The starting design was an 83-residue helical minibinder directed against a bacterial acyltransferase. It had no settled place on the target, as the prediction could not position it reliably. All structures and outcomes described here were computed rather than measured, and real binding may differ.

Target sequence: MIDLTNHTLGKTDQLLEVDLKEDLQQLILTMSQQAKQRILIFSHHLEQCLFDNDELYEALKLLAIKNQRTHIHILLQDIKPITTKGHRLLKLARRISSHISIKLTAKEHQDIFETFLIFDNSAYILHTHPERYDALGNFYDPLKTKHLSEQFEEIWQRGIVDSSLRRLSL

Starting binder sequence: MSEEELRALRRRGNRLMFEAWPYRFRGDPSRREEARKQLGLFILEIDPEAPEELRRAAEEGVSEELVDAVRRVYFRAIRRRSR

Structure prediction before any mutation:
């Protein structure tokens, strides 16, 4: 298990490398719990083993309700797994839709292999292997985070709000 | 190959893939160019039977047109070694 007790979002400039599910889960959770402004998630399908757990749900909920300026943006290449099998974060996004948004990538962005998370303006997790848990992360790297944020925003602006992501009203 | 050697191989490959892609590291072209050459050499190391186009990447660097082929070779080689 990776030990993150001395890592502080926005302060600790140390490149981290993980390759175990439990370590990637812990990295995602720890950065999410420390975020103060925003979390951006670019993922294939919001993989249940990484994202569908109570601790992460609570961390994102607390950030989303913290104040008027916080936001969580989730950008997915495939929404069918969460809309057909259910997902805690989809339910959360439907409850707090003013602060948590989910989009599907536009057609031109559906063949991107690399996925990543961004926390505030200076931290990231880069998921480097689609079938493994290999990832790179840093609690403080504002230059790389800025570049990833620009990439995220470019994809996000063309993203699609599919009707299946909305709360069922039928 | 030992578990430690496989992890080191994966970490080296993951870093080269991260540094080689223009989408992620636009601020340092010379570093990206070096990473693309090192990625080409790495691909030859892990797959000696790589296609001719990928073999040339060791001399010229991995180009944008070869990105998907490099990824497929890399992911396949890691998967096979992880069994």
């Amino acid at each position: 298990m990776i030990d993150l007790t001395n890592h502080t979002l926005g302060k600790t400039d140390q490149l981290l490398e993980v390759d175990l599910k439990e370590d990637l889960q812990q990295l995602i959770l720890t950065m999410s719990q420390q975020a103060k402004q925003r979390i951006l998630i670019f993922s294939h399908h919001l993989e249940q083993c990484l994202f569908d757990n109570d601790e992460l749900y609570e961390a994102l909920k607390l950030l989303a309700i913290k104040n008027q300026r916080t936001h969580i943006h989730i950008l997915l290449q495939d929404i069918k797994p969460i809309t057909t099998k259910g997902h805690r974060l989809l339910k959360l996004a439907r409850r707090i839709s003013s602060h948590i948004s989910i989009k599907l990538t536009a057609k031109e962005h559906q063949d991107i292999f690399e996925t990543f998370l961004i926390f505030d303006n200076s931290a990231y997790i880069l998921h480097t292997h689609p079938e493994r848990y290999d990832a790179l992360g840093n609690f403080y790297d504002p230059l790389k985070t800025k570049h990833l944020s620009e990439q995220f925003e470019e994809i996000w602006q063309r993203g699609i709000v599919d009707s299946s992501l909305r709360r069922l009203s039928l | 190959m030992s578990e430690e050697e496989l992890r080191a191989l994966r970490r080296r490959g993951n870093r080269l893939m991260f540094e080689a892609w223009p989408y992620r590291f636009r601020g340092d072209p010379s570093r990206r160019e070096e990473a693309r050459k090192q990625l080409g050499l790495f691909i030859l190391e892990i797959d000696p039977e790589a296609p001719e186009e990928l073999r040339r990447a060791a001399e010229e660097g991995v180009s944008e047109e070869l990105v998907d082929a490099v990824r497929r070779v890399y992911f396949r080689a890691i998967r096979r070694r992880s069994r």

Each variant was made from the current lead, the best design up to that point, and compared with it. Residues of the acyltransferase are marked "target"; all others belong to the binder.

## Variant 1: R10Q

R10Q replaced an arginine in helix 1, whose contacts could not be assigned, with neutral glutamine. The variant came out behind the starting design in the prediction. It also lacked a reliable placement, so no contacts explained the difference.

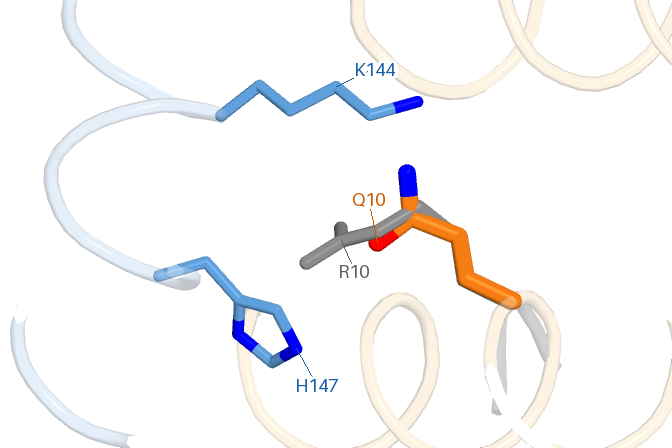
R10Q, with the old binder laid onto the new pose, showing the old side chain in gray, the new one in orange and target K144 and H147 in blue. Here and below, any dashes link polar atoms that lie close in one sampled model; the text counts only contacts that most of the models share.

## Variant 2: W21E+Y74H

W21E put glutamate in place of a loop tryptophan, and Y74H put histidine in place of a helix 4 tyrosine; neither old residue had assignable contacts. The pair was expected to enhance affinity greatly, and the variant became the current lead.

The binder now took a defined position. E21 lay against target K144 and formed a salt bridge with it, while H74 only grazed target H129. The new charge pair plausibly helped anchor the binder, but neither edit was tested alone.

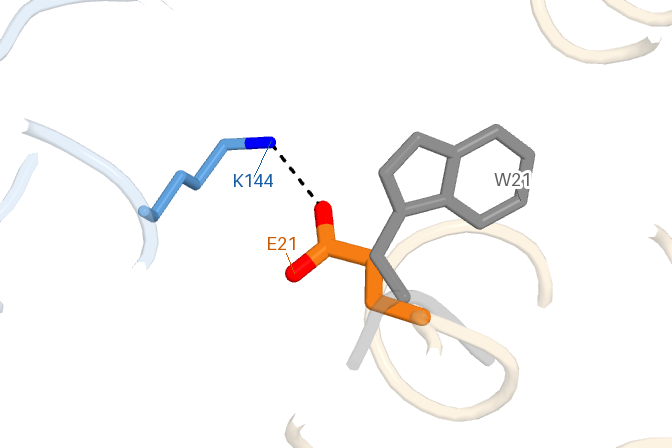
W21E and target K144, with the old binder laid onto the new pose.

## Variant 3: N14S+R24Y

N14S shortened a helix 1 asparagine that hydrogen-bonded to target T128 and rested against target T128 and L136. R24Y removed a loop arginine that formed a salt bridge with target D141. This variant fell far behind in the prediction and could no longer be placed reliably. Serine may have been too short for the hydrogen bond, and tyrosine lacked the charge for the bridge; either loss could have mattered.

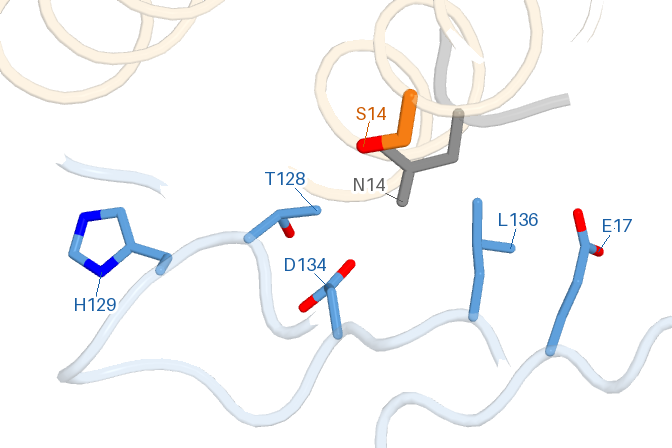
N14S with target E17, T128, H129, D134 and L136.

## Variant 4: R7Y

R7Y changed a helix 1 arginine that lay against target D19 in a salt bridge. A large reduction in affinity was expected. The binder lost its defined position, suggesting that a neutral aromatic ring was a poor substitute for arginine beside this carboxylate.

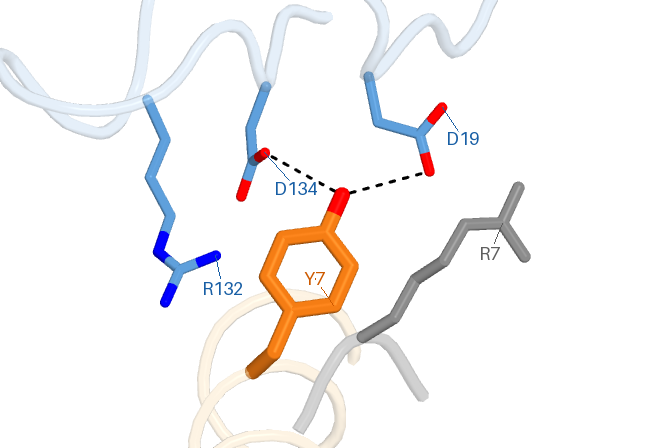
R7Y with target D19, R132 and D134.

## Variant 5: R24A

R24A cut the arginine paired with target D141 back to a methyl side chain. The prediction put the variant behind the current lead. A24 had no lasting contact with the target, and E21 no longer packed against target K144. F18 gained contact with target Y124 and K144, and R26 bridged to target D13, but these gains apparently did not repay the losses.

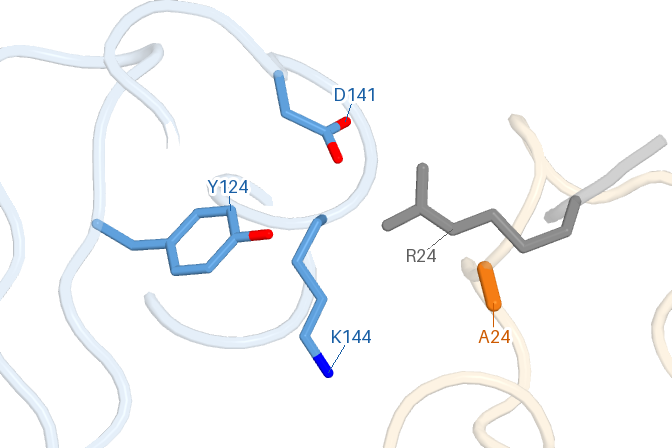
R24A with target Y124, D141 and K144.

## Variant 6: R7K

R7K exchanged the arginine bridging to target D19 for lysine, another positive residue. The edit was expected to reduce affinity sharply, and no dependable placement emerged. Charge alone therefore seemed insufficient. Arginine reaches farther than lysine, and its flat guanidinium group can donate hydrogen bonds in arrangements that an amine cannot match.

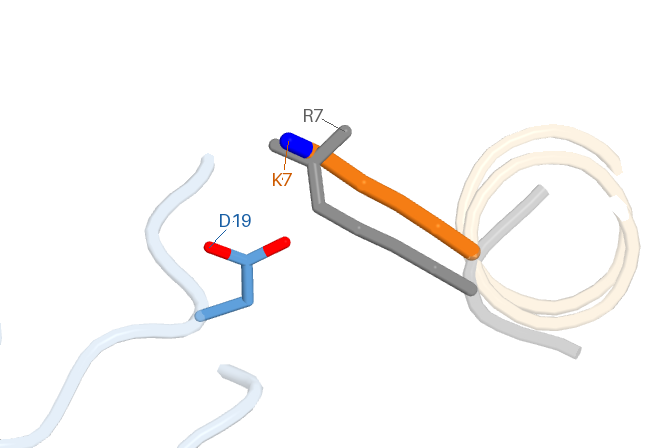
R7K with target D19.

## Variant 7: F18H

F18H put a smaller, polar ring in helix 1, where phenylalanine rested on target L15. The variant came out ahead in the prediction and became the current lead.

H18 kept the contact with target L15. Elsewhere, R11 lost its packing and salt bridge with target E17, and R72 lost a hydrogen bond to the backbone of target D111. Histidine may have suited a partly exposed site, but the contacts did not explain the gain.

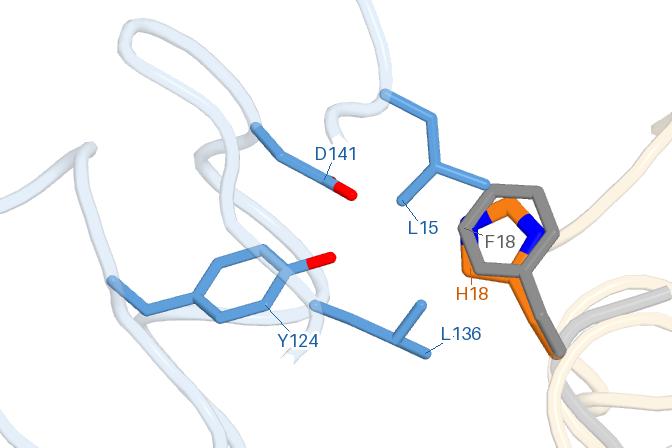
F18H with target L15, Y124, L136 and D141.

## Variant 8: R7Y

R7Y was now made in the design carrying H18, where R7 still packed and paired with target D19. It came out far behind in the prediction. Y7 lay against target D19 without a salt bridge. R10 left target H129 and bridged to target D19, while R11 switched from that aspartate to target E17. The neighboring arginines apparently could not compensate for R7.

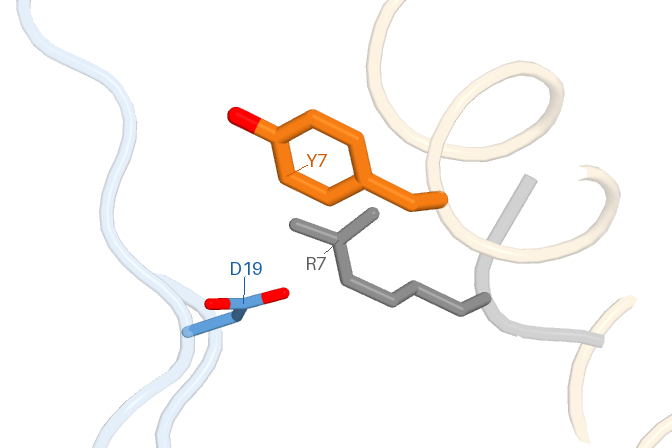
R7Y with target D19.

## Variant 9: V70A+R71K

V70A+R71K changed adjacent residues in helix 4. V70 had no persistent target contact, whereas R71 packed and formed a salt bridge with target E114 but also sat near the positive target K144. Affinity was expected to increase, and both edits were carried forward.

A70 stayed out of the interface, and K71 kept the interactions with target E114 without the close approach to target K144. Relief of repulsion may have helped, although R24 now lay near that same lysine and E64 lost its hydrogen bond and packing with target H147. The contributions of the two edits could not be separated.

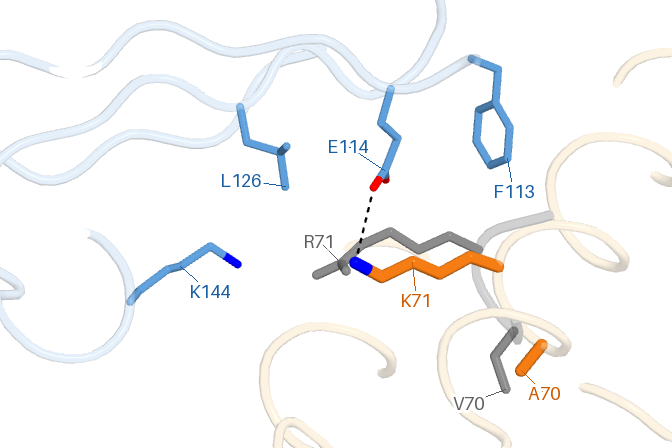
V70A+R71K with target F113, E114, L126 and K144.

## Variant 10: R24Y

R24Y, this time alone, replaced the arginine that paired with target D141 and lay near target K144. The variant trailed the current lead by a wide margin in the prediction. Y24 found no stable partner, although N14 gained a hydrogen bond to target H129 and H18 reached target L136 and K144. Taken with R24A, this suggested that the salt bridge was worth more than any relief from the nearby like charge.

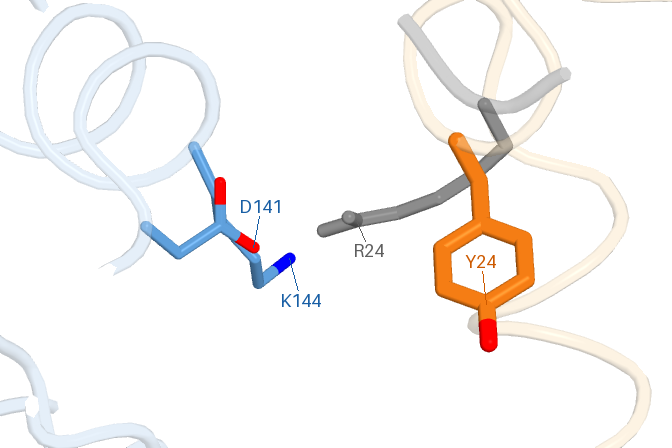
R24Y with target D141 and K144.

## Variant 11: E21D

E21D removed one methylene from the glutamate that packed and paired with target K144. This was expected to reduce affinity greatly. D21 retained both interactions, but Y23 lost its packing against target L143 and K144. N14 gained a hydrogen bond to target H129, and R26 a salt bridge to target D13. The loop probably had to shift for the shorter acid to reach its partner, at the expense of the fit of Y23.

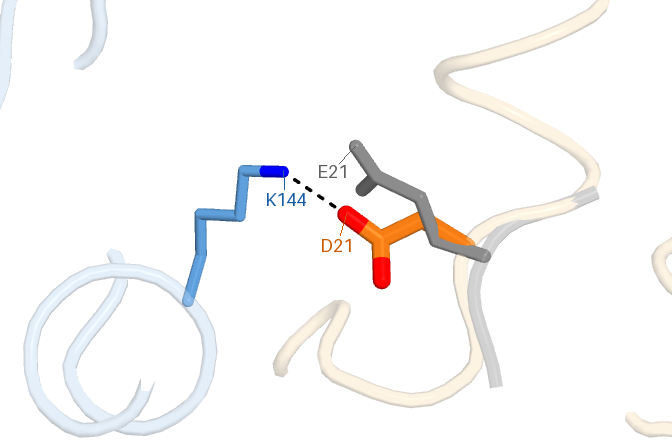
E21D with target K144.

## Variant 12: R10T

R10T replaced an arginine that lay across target H129, R132 and D134, forming a salt bridge with the aspartate but standing close to the positive target R132. The variant came out ahead in the prediction and took over as the current lead.

T10 kept contact with target H129 and D134 and hydrogen-bonded to target R132, while I78 settled against target H129. Removing the repulsion and adding these contacts seemingly outweighed the lost bridge. Neutrality was no guarantee, however, since glutamine had not helped in the unplaced starting design.

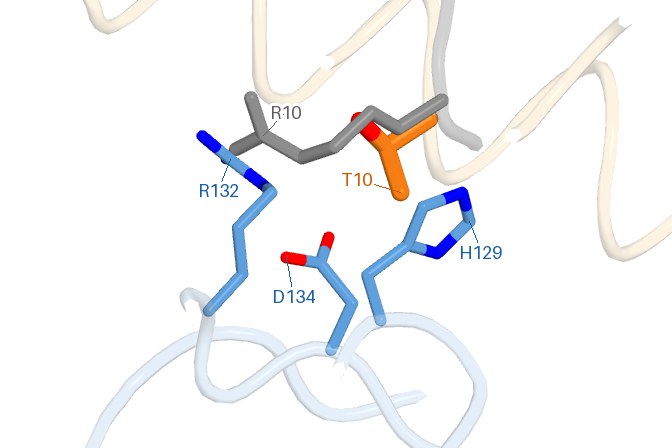
R10T with target H129, R132 and D134.

## Variant 13: T10V

T10V swapped a hydroxyl for a methyl on the residue that touched target H129 and D134 and hydrogen-bonded to target R132. Expected affinity was essentially unchanged, and the current lead kept T10. V10 fitted against the same target residues without the hydrogen bond, implying that a compact, branched shape mattered more than the hydroxyl.

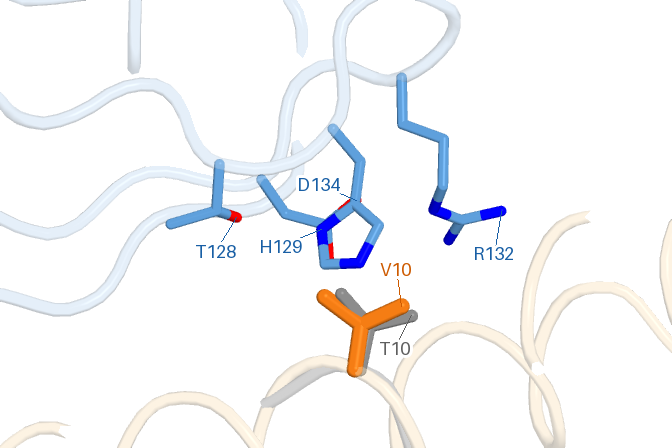
T10V with target T128, H129, R132 and D134.

## Variant 14: E3H+N14K

E3H replaced a helix 1 glutamate paired with target R132. N14K replaced the asparagine that hydrogen-bonded to target T128 and nestled against target T128 and L136. Together they were expected to reduce affinity severely, and the binder's position became uncertain. The lost charge pair, a long charged side chain in the asparagine's place, or both could have been responsible.

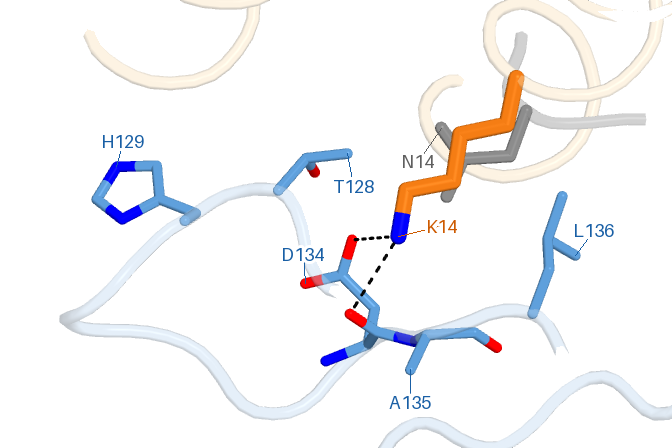
N14K with target T128, H129, D134, A135 and L136.

## Variant 15: L6N+H74N

L6N+H74N placed asparagines where L6, in helix 1, leaned on target R132 and where H74 brushed target H129. The prediction left this variant far behind. N6 only skimmed target R132, N74 had no lasting contact, and T10 lost both its packing with target H129 and its hydrogen bond to target R132. Leucine may have held the target arginine in a useful position, though a contribution from H74N could not be excluded.

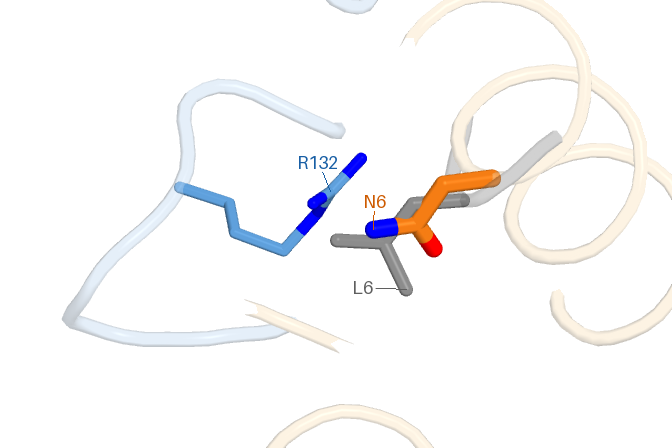
L6N with target R132.

## Variant 16: N14R+R15E

N14R lengthened the residue seated on target T128 and L136. R15E reversed the charge of its helix 1 neighbor, which touched target L15 and formed a salt bridge with target E17. A large drop in affinity was predicted, and the binder had no reliable placement. Glutamate would be likely to repel target E17, and arginine might have crowded position 14, but neither effect was isolated.

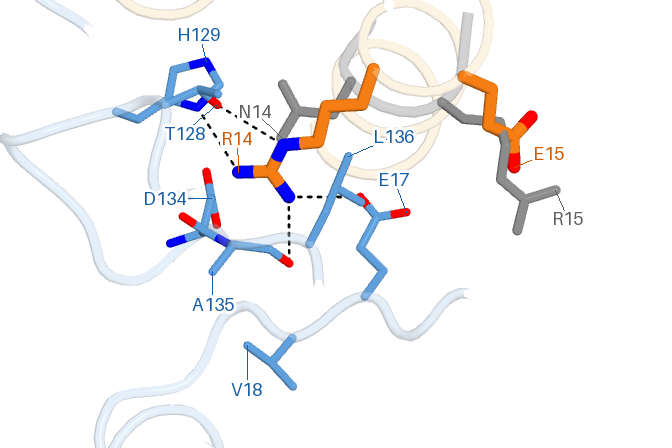
N14R+R15E with target E17, V18, T128, H129, D134, A135 and L136.

## Variant 17: N14Q

N14Q added one methylene to the amide side chain that hydrogen-bonded to target T128 and contacted target T128 and L136. The variant came out behind in the prediction.

Q14 kept only the contact with target L136. T10 lost its packing with target H129 and its hydrogen bond to target R132, and R11 lost its bridge to target E17, while K71 reached target F113 and F75 reached target T128. Asparagine probably had just the length needed to present its amide to the target threonine.

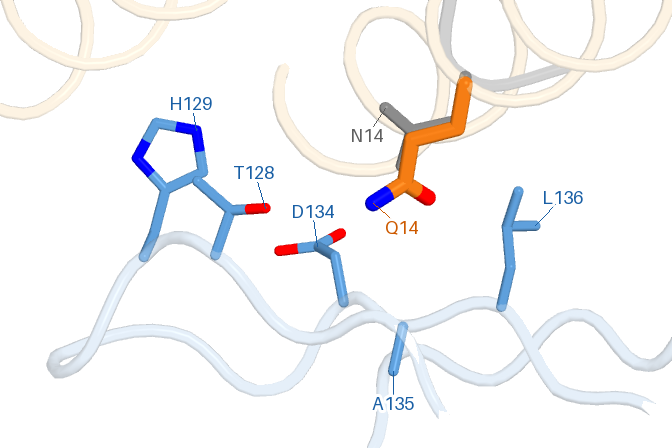
N14Q with target T128, H129, D134, A135 and L136.

## Variant 18: R7K+I78N

R7K changed an arginine that by now made only glancing contact with target D19, L20, R132 and D134. I78N made polar a helix 4 residue resting on target H129. The combination was expected to reduce affinity substantially.

K7 lay against target D19, N78 still met target H129, and K71 gained contact with target F113. However, T10 lost its hydrogen bond to target R132, R72 its packing with target F113, and R79 its salt bridge to target E131. The harm seemed spread across both helices and could not be assigned to either edit.

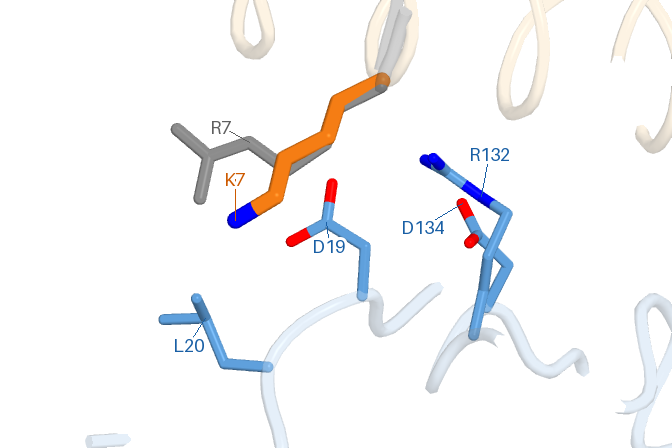
R7K with target D19, L20, R132 and D134.

## The final design

The best design overall was variant 12, which carried R10T+F18H+W21E+V70A+R71K+Y74H. It came out far ahead of the starting design in the prediction, and its interface was modelled with confidence.

Final binder sequence: MSEEELRALTRRGNRLMHEAEPYRFRGDPSRREEARKQLGLFILEIDPEAPEELRRAAEEGVSEELVDAAKRVHFRAIRRRSR

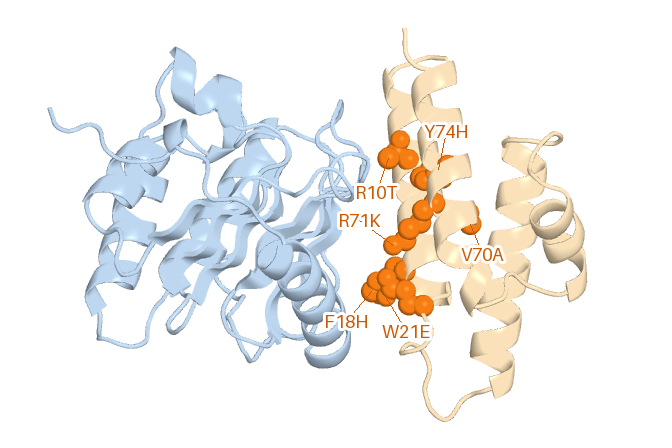
The whole final complex, with the target in pale blue, the binder in pale orange and the side chains that differ from the start as orange spheres.

## What the target favors

The predictions favored an interface built from helix 1, the following loop and helix 4. On helix 1, acidic E3 and hydrophobic L6 met target R132. Position 10, beside that arginine, suited a small, neutral, branched residue, either threonine or valine. Position 14 favored asparagine against target T128 and L136, since every variant that replaced it fell behind. R11 and R15 complemented the acidic patch at target E17 and D19, and histidine was preferred to phenylalanine at position 18, next to target L15. Position 7 favored arginine over lysine or tyrosine, even though its final contacts were light.

In the loop, the predictions favored glutamate at position 21 for target K144 and arginine at position 24 for target D141. The ring of Y23 lay against target L143, K144 and H147, and R26 also touched target L143. On helix 4, K71 and R79 paired with target E114 and E131, respectively, while R72, F75 and I78 covered the surface formed by target F113, H129 and P130. No helix 4 position was edited alone, so preferences there were less certain.

The changes to avoid, by these predictions, were removing the arginines at positions 7 and 24, keeping a long positive side chain at position 10, and altering the reach of a well-placed polar group. R7K, E21D and N14Q each preserved charge or chemical class, yet each was expected to reduce affinity.